Mutating a nanobody against Desulfurella CutA

The binder covers a largely helical surface of CutA, the divalent-cation tolerance protein from Desulfurella, where charged side chains lie beside a patch of tyrosine, alanine and leucine. It is a nanobody of 123 residues, numbered sequentially along the chain. All structures and effects on binding here are computed estimates, not measurements.

Target sequence: MSDFVIILTTSDKKETLERIANYLVEQRLAACCQIIGLIESFYIYEGKFEHTDEYLCIIKTHSSLYNKVESAIKLLHNYKTPEIVEIDIQKLNLDYLKWMKEILNI

Starting binder sequence: DVQLVESGGGLVQPGGSLRLSCVASGFDFGFSTLGWVRQAPGKGLEWVSDIFRSGKAFYADSVKGRFAISRDNAKNTLYLQMNRLKPEDTAVYYCARHSLEFLEKLALGEAIAGQGTQVTVSS

Computed backbone of the complex, before any changes:
Amino acid sequence: MSDFVIILTTSDKKETLERIANYLVEQRLAACCQIIGLIESFYIYEGKFEHTDEYLCIIKTHSSLYNKVESAIKLLHNYKTPEIVEIDIQKLNLDYLKWMKEILNI
Amino acid sequence: DVQLVESGGGLVQPGGSLRLSCVASGFDFGFSTLGWVRQAPGKGLEWVSDIFRSGKAFYADSVKGRFAISRDNAKNTLYLQMNRLKPEDTAVYYCARHSLEFLEKLALGEAIAGQGTQVTVSS
Repeated sequence: MSDFVIILTTSDKKETLERIANYLVEQRLAACCQIIGLIESFYIYEGKFEHTDEYLCIIKTHSSLYNKVESAIKLLHNYKTPEIVEIDIQKLNLDYLKWMKEILNI
Repeated sequence: DVQLVESGGGLVQPGGSLRLSCVASGFDFGFSTLGWVRQAPGKGLEWVSDIFRSGKAFYADSVKGRFAISRDNAKNTLYLQMNRLKPEDTAVYYCARHSLEFLEKLALGEAIAGQGTQVTVSS
């Protein structure tokens, strides 16, 4: 267990994720943010099957920063209830792990 | 001591232009994300624009295409060029350093420190 995590969030507005990524990296709340898109999202909302185009933001950070990252995402997100999911990173190559520690000041 | 001093407001006709300035001191301006917020009479604070350390700028939908944010790190000065002004742009404009505390205050509609500069758009 490396104590490093990936946090996922999505939005139908790429600009929202760009603003989140810029904020998190500049505040040293994330070592790296990557935006992938377009993606297709399929889900049921209010009894209806939805099919929407979105973007996915992949946030690499330390587990100790989760609460601050979650707070920032909620405050910057265009959704009222954004997806915010944490995934544990089991292994990292040593040089990348050292770099993440330096960037996050850990 | 952190200080942000806004200037450049005034009375202008619809369709006109103004350039706001914000002179900052007491923090590392070049390593900060900065932005503009505004408060119209009888309303809460509204986010207008941010500019990140990288120079990447973001805008509220209501001003996109009309306003341009910029910074001069050598002068510790943030600017907002406002074009094609409308009566709904009438507000006191504040510059602010972007932080988690600032974002929380903005979301709650709480007061932001600073004097602001009045912009009035009226025929």

In the starting model, binder Phe58 rests on target Glu15, Glu18 and Arg19, and binder Phe52 on target Arg19, Asn22, Tyr23 and Glu26. The binder's Leu100 and Leu103 reach the target's nonpolar Ala72, Leu75 and Leu76. Every mutation below is in the binder and is made on the parent sequence, meaning the best design so far.

1. I wonder if you could help me understand the effect of Asp50→Glu/Phe58→Thr on how well the binder recognises the target. Prediction: Recognition suffers. In the parent, Asp50 forms a salt bridge with target Arg19, and Phe58 covers target Glu15, Glu18 and Arg19. The variant cannot be placed reliably. Glutamate keeps the charge but lengthens the side chain, while threonine offers far less surface than a ring, so either could be responsible.

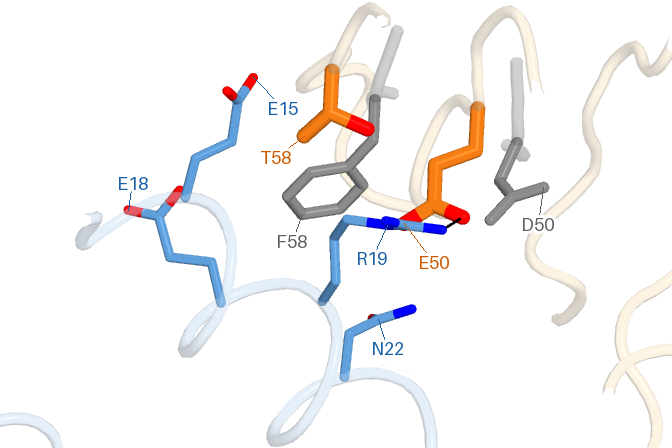
Asp50→Glu/Phe58→Thr, with old side chains in gray, new ones in orange, and target Glu15, Glu18, Arg19 and Asn22 in blue. Only one of the repeated predictions is pictured each time, with dashes for its possible hydrogen bonds; only those that persist from model to model count as bonds in the text.

2. Would the Thr33→His/Phe58→Lys variant bind the target less well than the parent sequence? Prediction: Yes, far less well, and no dependable binding arrangement emerges. Histidine may not reproduce the hydrogen bond from binder Thr33 to target Glu26. Lysine might seem suited to the target's glutamates, but it lacks a flat face and could be repelled by target Arg19.

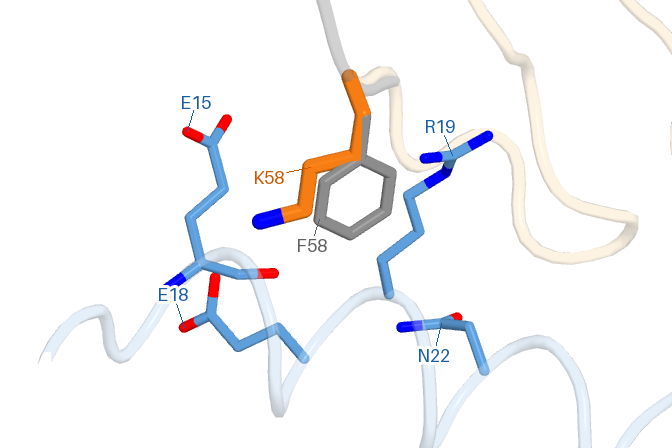
Phe58→Lys, overlaid on the parent's pose, with target Glu15, Glu18, Arg19 and Asn22.

3. I'm curious whether Asp50→Thr/Ser99→Asp leaves the target bound more firmly than the parent does. Prediction: Yes, more firmly, and this becomes the parent sequence. Thr50 gives up the salt bridge and only grazes target Arg19 and Tyr23, while position 99 stays marginal. Elsewhere, binder His98 takes over from Leu100 in making a backbone hydrogen bond to target Tyr23, and Leu100 now lies against that tyrosine. This resettling may outweigh the lost charge pair, though neither mutation can be credited alone.

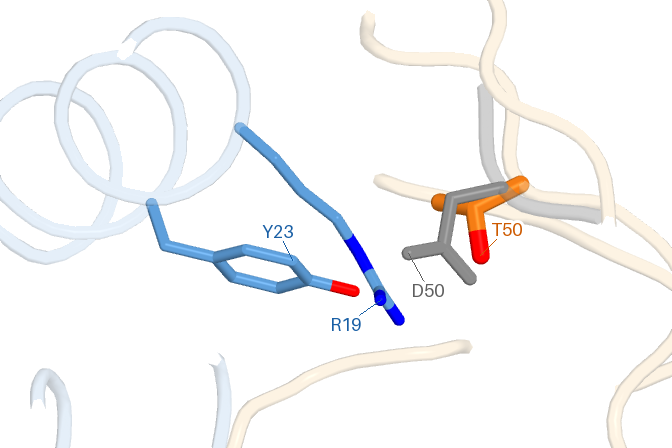
Asp50→Thr beside target Arg19 and Tyr23.

4. If the binder carried Phe58→Asp/Leu100→Met, would its binding get stronger? Prediction: No, it would weaken sharply, with no trustworthy complex to inspect. Aspartate removes the ring and would bring negative charge near target Glu15 and Glu18, a likely penalty. Flexible methionine may also fit target Tyr23 and Gln27 less neatly than leucine does.

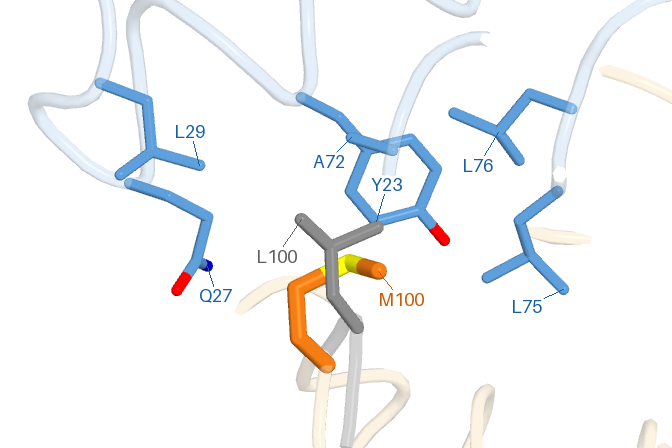
Leu100→Met, overlaid on the parent's pose, with target Tyr23, Gln27, Leu29, Ala72, Leu75 and Leu76.

5. How does Lys56→Arg/Glu104→Lys affect recognition of the target? Prediction: Recognition improves, and both mutations are carried forward. Position 56 keeps its salt bridge to target Glu18, and position 104 still only brushes target Leu75, so the contacts do not explain the gain. Arginine's broad guanidinium group may pair with a carboxylate more favorably than lysine's single amine.

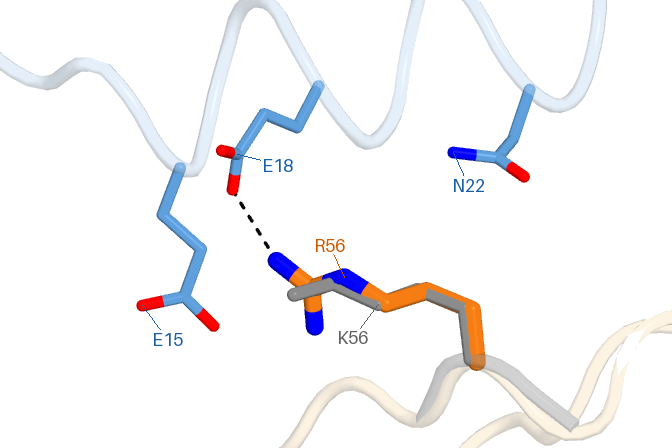
Lys56→Arg near target Glu15, Glu18 and Asn22.

6. Would the Arg53→Ile/Asp99→Ser variant bind less well than the parent sequence? Prediction: Yes, less well. Ile53 keeps both the packing and the backbone hydrogen bond with target Glu26, and Ser99 even gains a backbone hydrogen bond to target Tyr23. The contacts give no clear reason, although losing a positive charge near that glutamate could matter.

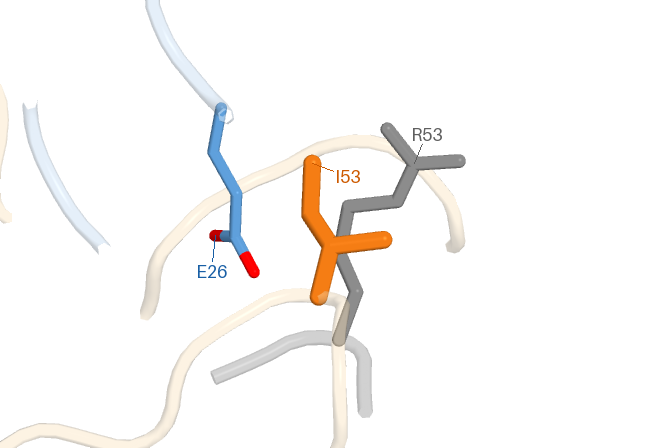
Arg53→Ile beside target Glu26.

7. I would appreciate your insight: does Arg53→Phe/Leu100→Val leave the target bound more firmly? Prediction: No, much less firmly. Phe53 preserves the contacts with target Glu26. Leu100 spans target Tyr23, Gln27 and Ala72, whereas the shorter valine reaches only the alanine. That loss is a plausible cause, despite new packing of binder Lys104 against target Leu75, but the missing arginine may contribute too.

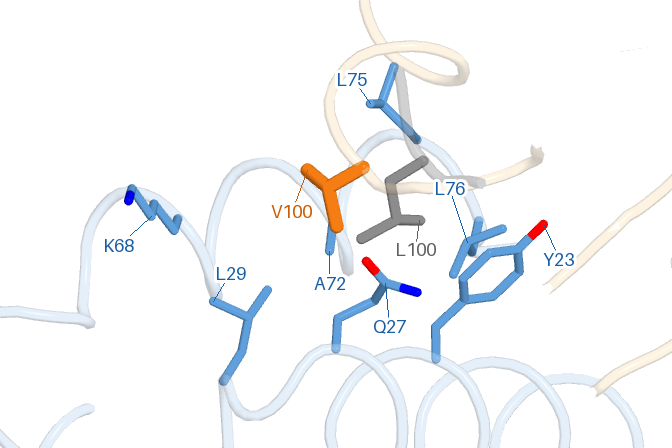
Leu100→Val among target Tyr23, Gln27, Leu29, Lys68, Ala72, Leu75 and Leu76.

8. If the binder carried Phe52→Tyr/Leu103→Phe, would its binding get stronger? Prediction: No, it would weaken greatly, and the binder's placement becomes uncertain. In the parent, Phe52 lies against target Asn22, Tyr23 and Glu26, and Leu103 meets the same tyrosine. Both replacements are larger and may crowd this part of the helix.

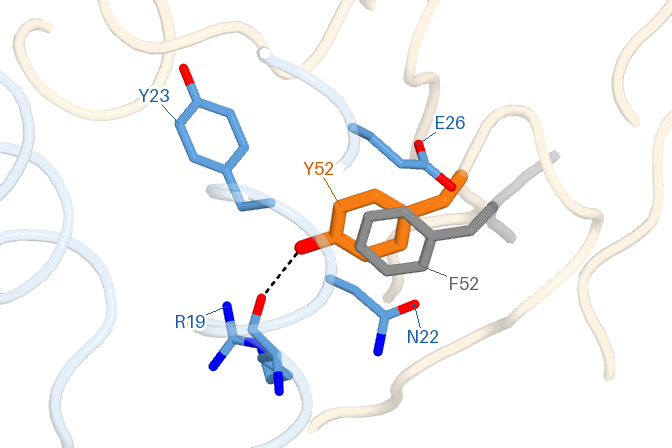
Phe52→Tyr with target Arg19, Asn22, Tyr23 and Glu26.

9. Could you help me understand what Thr33→Val/Phe58→Asp does to recognition? Prediction: Recognition suffers badly, leaving no reliable view of the new contacts. Valine resembles threonine in shape but lacks the hydroxyl that can bond to target Glu26. Aspartate again replaces a ring with an acid near target Glu15 and Glu18. Its presence in two large losses makes it the likelier culprit, though it is not tested alone.

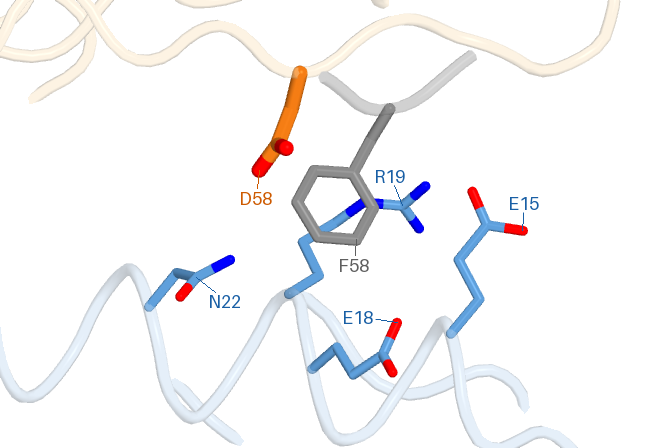
Phe58→Asp with target Glu15, Glu18, Arg19 and Asn22.

10. Would the Phe52→Tyr/Arg53→Ile variant bind less well than the parent sequence? Prediction: Yes, far less well, with no convincing docked arrangement. Both parent residues press against target Glu26. Since Ile53 retains its contacts in variant 6, suspicion falls on the added hydroxyl of Tyr52, although this pair cannot separate the two effects.

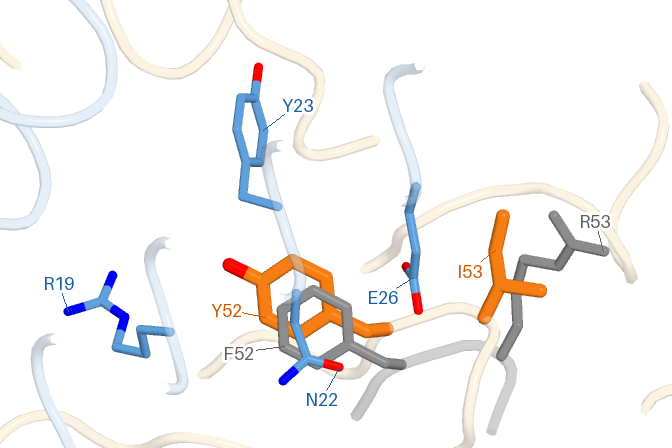
Phe52→Tyr/Arg53→Ile with target Arg19, Asn22, Tyr23 and Glu26.

11. I'm curious whether Thr50→Asp/Phe52→Tyr leaves the target more firmly held. Prediction: No, less firmly. Asp50 restores the salt bridge to target Arg19, and Tyr52 adds that arginine to the ring's existing partners. Binder Ser54 gains a hydrogen bond to target Asn22, while binder Leu100 leaves target Tyr23 and meets target Lys68 and Ser71. The added contacts may come at the price of a poorer fit around that tyrosine.

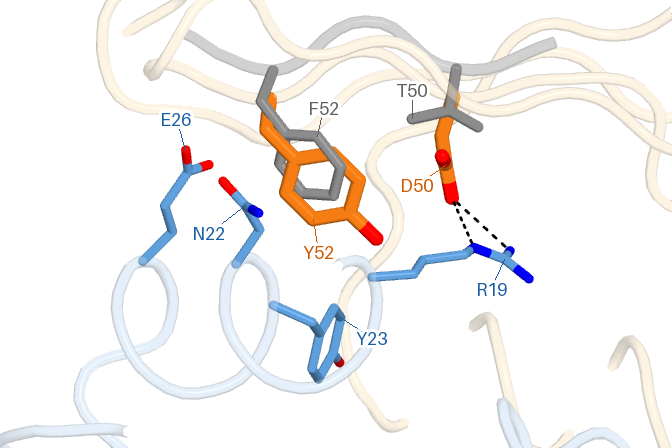
Thr50→Asp/Phe52→Tyr with target Arg19, Asn22, Tyr23 and Glu26.

12. If the binder carried Phe58→Tyr/Asp99→Ser, would its binding get stronger? Prediction: No, it would become much weaker. Tyr58 keeps the ring's packing and adds a hydrogen bond to target Asn22, while Ser99 remains peripheral. However, binder Thr33 and Arg53 lose their hydrogen bonds to target Glu26, the threonine switching to target Gln27. Like charges also approach: binder Arg53 nears target Arg28, and binder Asp61 nears target Glu15. These wider shifts probably outweigh the new bonds.

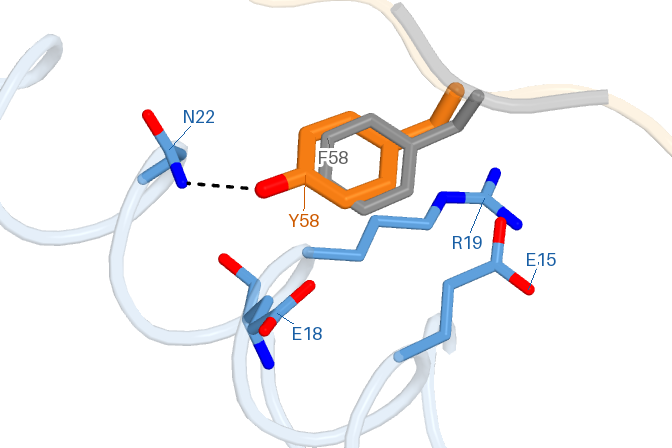
Phe58→Tyr with target Glu15, Glu18, Arg19 and Asn22.

13. What effect does Thr33→Leu/Thr50→Met have on recognition of the target? Prediction: Recognition suffers. Leu33 stays against target Tyr23 but loses the hydrogen bond to target Glu26. Met50 settles onto target Arg19 as binder Trp47 loses its packing there, and binder Leu100 slips off target Tyr23. The larger side chains may be displacing useful neighbors.

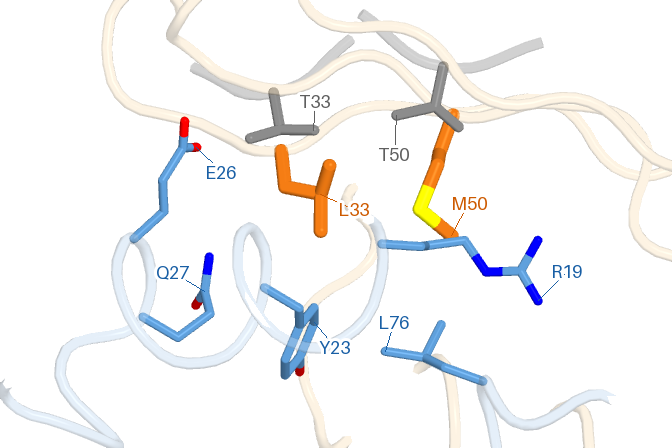
Thr33→Leu/Thr50→Met with target Arg19, Tyr23, Glu26, Gln27 and Leu76.

14. Would the Lys104→Glu variant bind less well than the parent sequence? Prediction: No, about as well, and the parent keeps Lys104. Either residue only skims target Leu75, so the charge here seems unimportant. Because this undoes half of variant 5 without an evident cost, Arg56 probably accounts for that earlier gain.

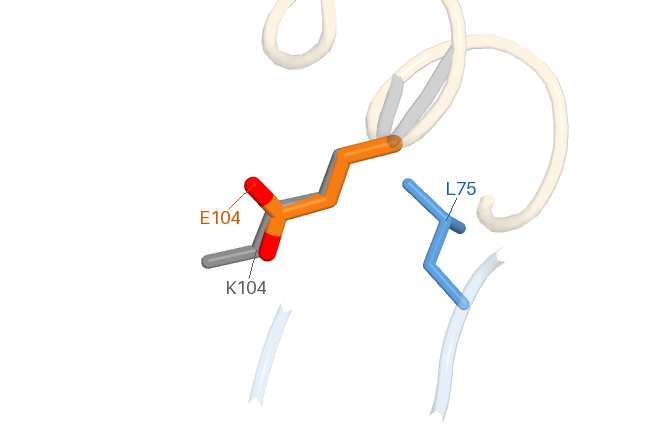
Lys104→Glu beside target Leu75.

15. I would welcome your view on whether Phe58→Trp/Lys104→Ala leaves the target bound more firmly. Prediction: No, far less firmly, and the modelled complex is unreliable. Lys104 has little contact with target Leu75 and tolerates a charge reversal, which points toward tryptophan as the problem. Its double ring may be too bulky for the space over target Glu15, Glu18 and Arg19.

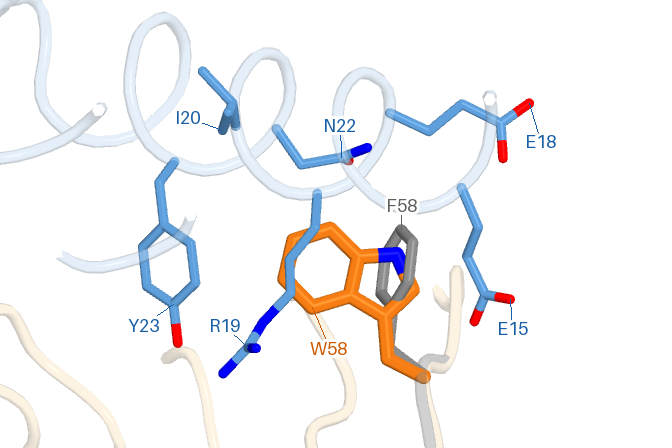
Phe58→Trp, overlaid on the parent's pose, with target Glu15, Glu18, Arg19, Ile20, Asn22 and Tyr23.

16. If the binder carried Phe52→Tyr/Lys104→Glu, would its binding get stronger? Prediction: No, it would weaken severely, with no well-defined placement. Lys104→Glu alone makes little difference, so Tyr52 is the probable cause. Its hydroxyl may be hard to accommodate against target Asn22, Tyr23 and Glu26, although the milder loss alongside binder Asp50 suggests that the cost depends on its neighbors.

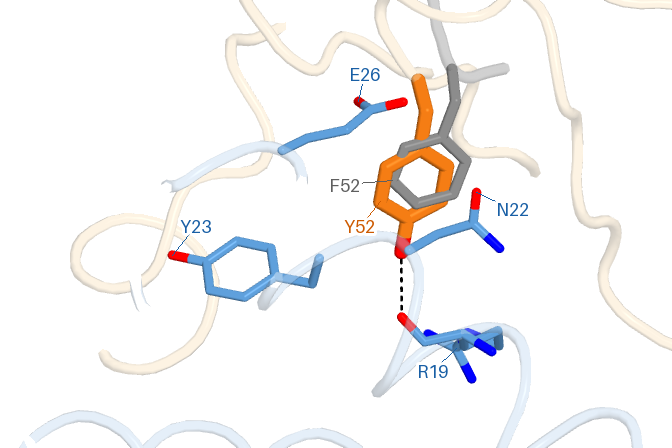
Phe52→Tyr near target Arg19, Asn22, Tyr23 and Glu26.

17. I wonder how Phe52→Ala/Leu100→Asp changes recognition of the target. Prediction: Recognition suffers greatly, and no credible complex forms in the model. Both parent side chains lie against target Tyr23. Alanine removes the ring, and aspartate would put a charge by the nonpolar target Ala72, so the pair probably strips away two hydrophobic supports at once.

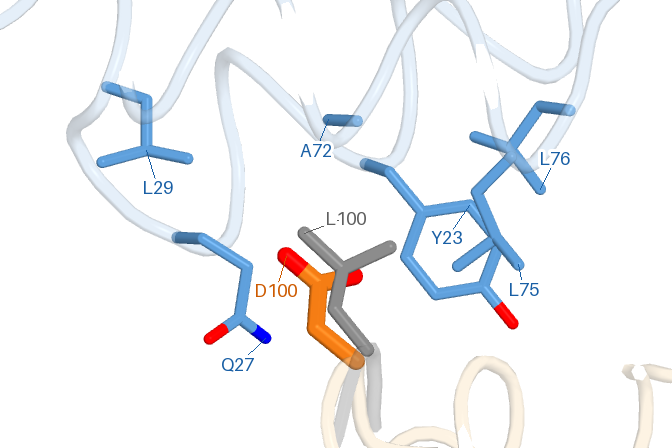
Leu100→Asp, overlaid on the parent's pose, with target Tyr23, Gln27, Leu29, Ala72, Leu75 and Leu76.

18. Would the Tyr59→Phe/His98→Tyr variant bind less well than the parent sequence? Prediction: Yes, much less well, and its contacts cannot be read with confidence. In the parent, Tyr59 only grazes target Glu15, while His98 makes a backbone hydrogen bond to target Tyr23. A larger ring at 98 could shift that backbone, though the lost hydroxyl at 59 might matter too.

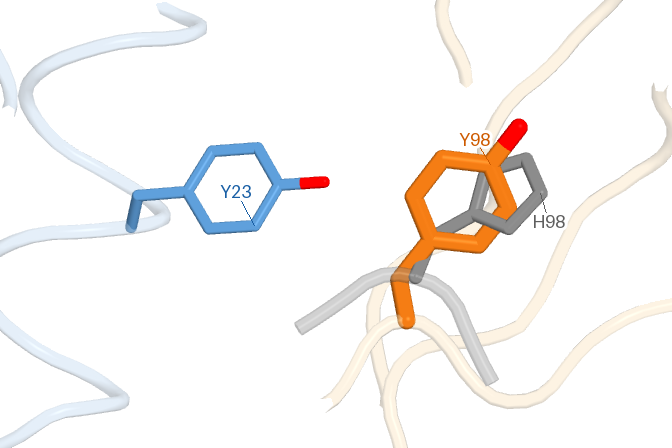
His98→Tyr, overlaid on the parent's pose, with target Tyr23.

19. I'm curious whether Thr33→Ile leaves the target bound more firmly than the parent does. Prediction: Yes, more firmly, and the mutation is kept. Isoleucine gives up the hydrogen bond to target Glu26 but lies against target Gln27 as well as Tyr23. Binder Leu100 also gains a backbone hydrogen bond to target Gln27 and packing against target Leu76. Better nonpolar fit appears to repay the lost bond. Valine and leucine at 33 appear only in losing pairs, where either their shapes or their partner mutations could be responsible.

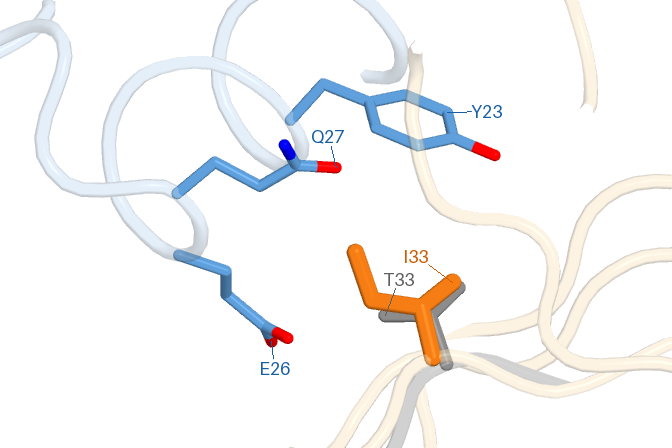
Thr33→Ile with target Tyr23, Glu26 and Gln27.

The best design overall is variant 19, which carries Thr33→Ile/Asp50→Thr/Lys56→Arg/Ser99→Asp/Glu104→Lys. It is predicted to bind far better than the starting design, with moderate confidence in the modelled interface.

Final binder sequence: DVQLVESGGGLVQPGGSLRLSCVASGFDFGFSILGWVRQAPGKGLEWVSTIFRSGRAFYADSVKGRFAISRDNAKNTLYLQMNRLKPEDTAVYYCARHDLEFLKKLALGEAIAGQGTQVTVSS

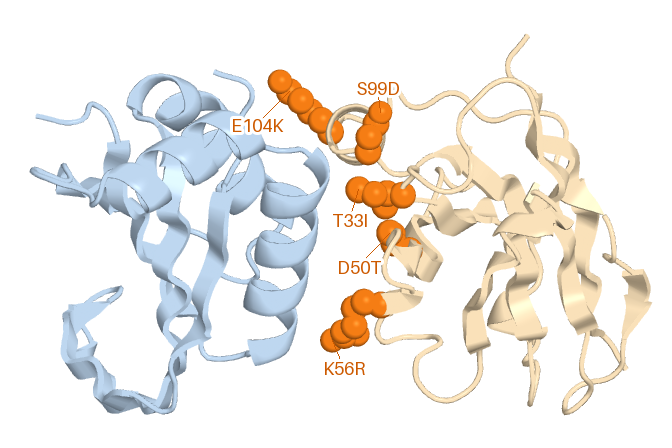
The whole final complex, with the target pale blue, the binder pale orange, and side chains that differ from the start as orange spheres.

What does this target want from a binder? The predictions favor close nonpolar packing around target Tyr23, supplied by binder Ile33, Phe52, Leu100 and Leu103, with Leu100 also reaching target Gln27, Ala72 and Leu76. Along the charged stretch of the helix, they favor a plain phenylalanine ring at binder position 58, with binder Trp47 against target Arg19.

The favored polar contacts are salt bridges from binder Arg56 and Lys64 to target Glu18 and Glu15, respectively, and backbone hydrogen bonds from binder Arg53, His98 and Leu100 to target Glu26, Tyr23 and Gln27. Binder Thr50 and Asp99 are favored as a pair, while position 104 accepts either charge.

The predictions argue against tyrosine at binder position 52 and against replacing Phe58, Arg53 or Leu100, although that evidence comes from paired mutations. They also discourage adding a hydrogen bond or salt bridge when doing so disturbs the surrounding fit.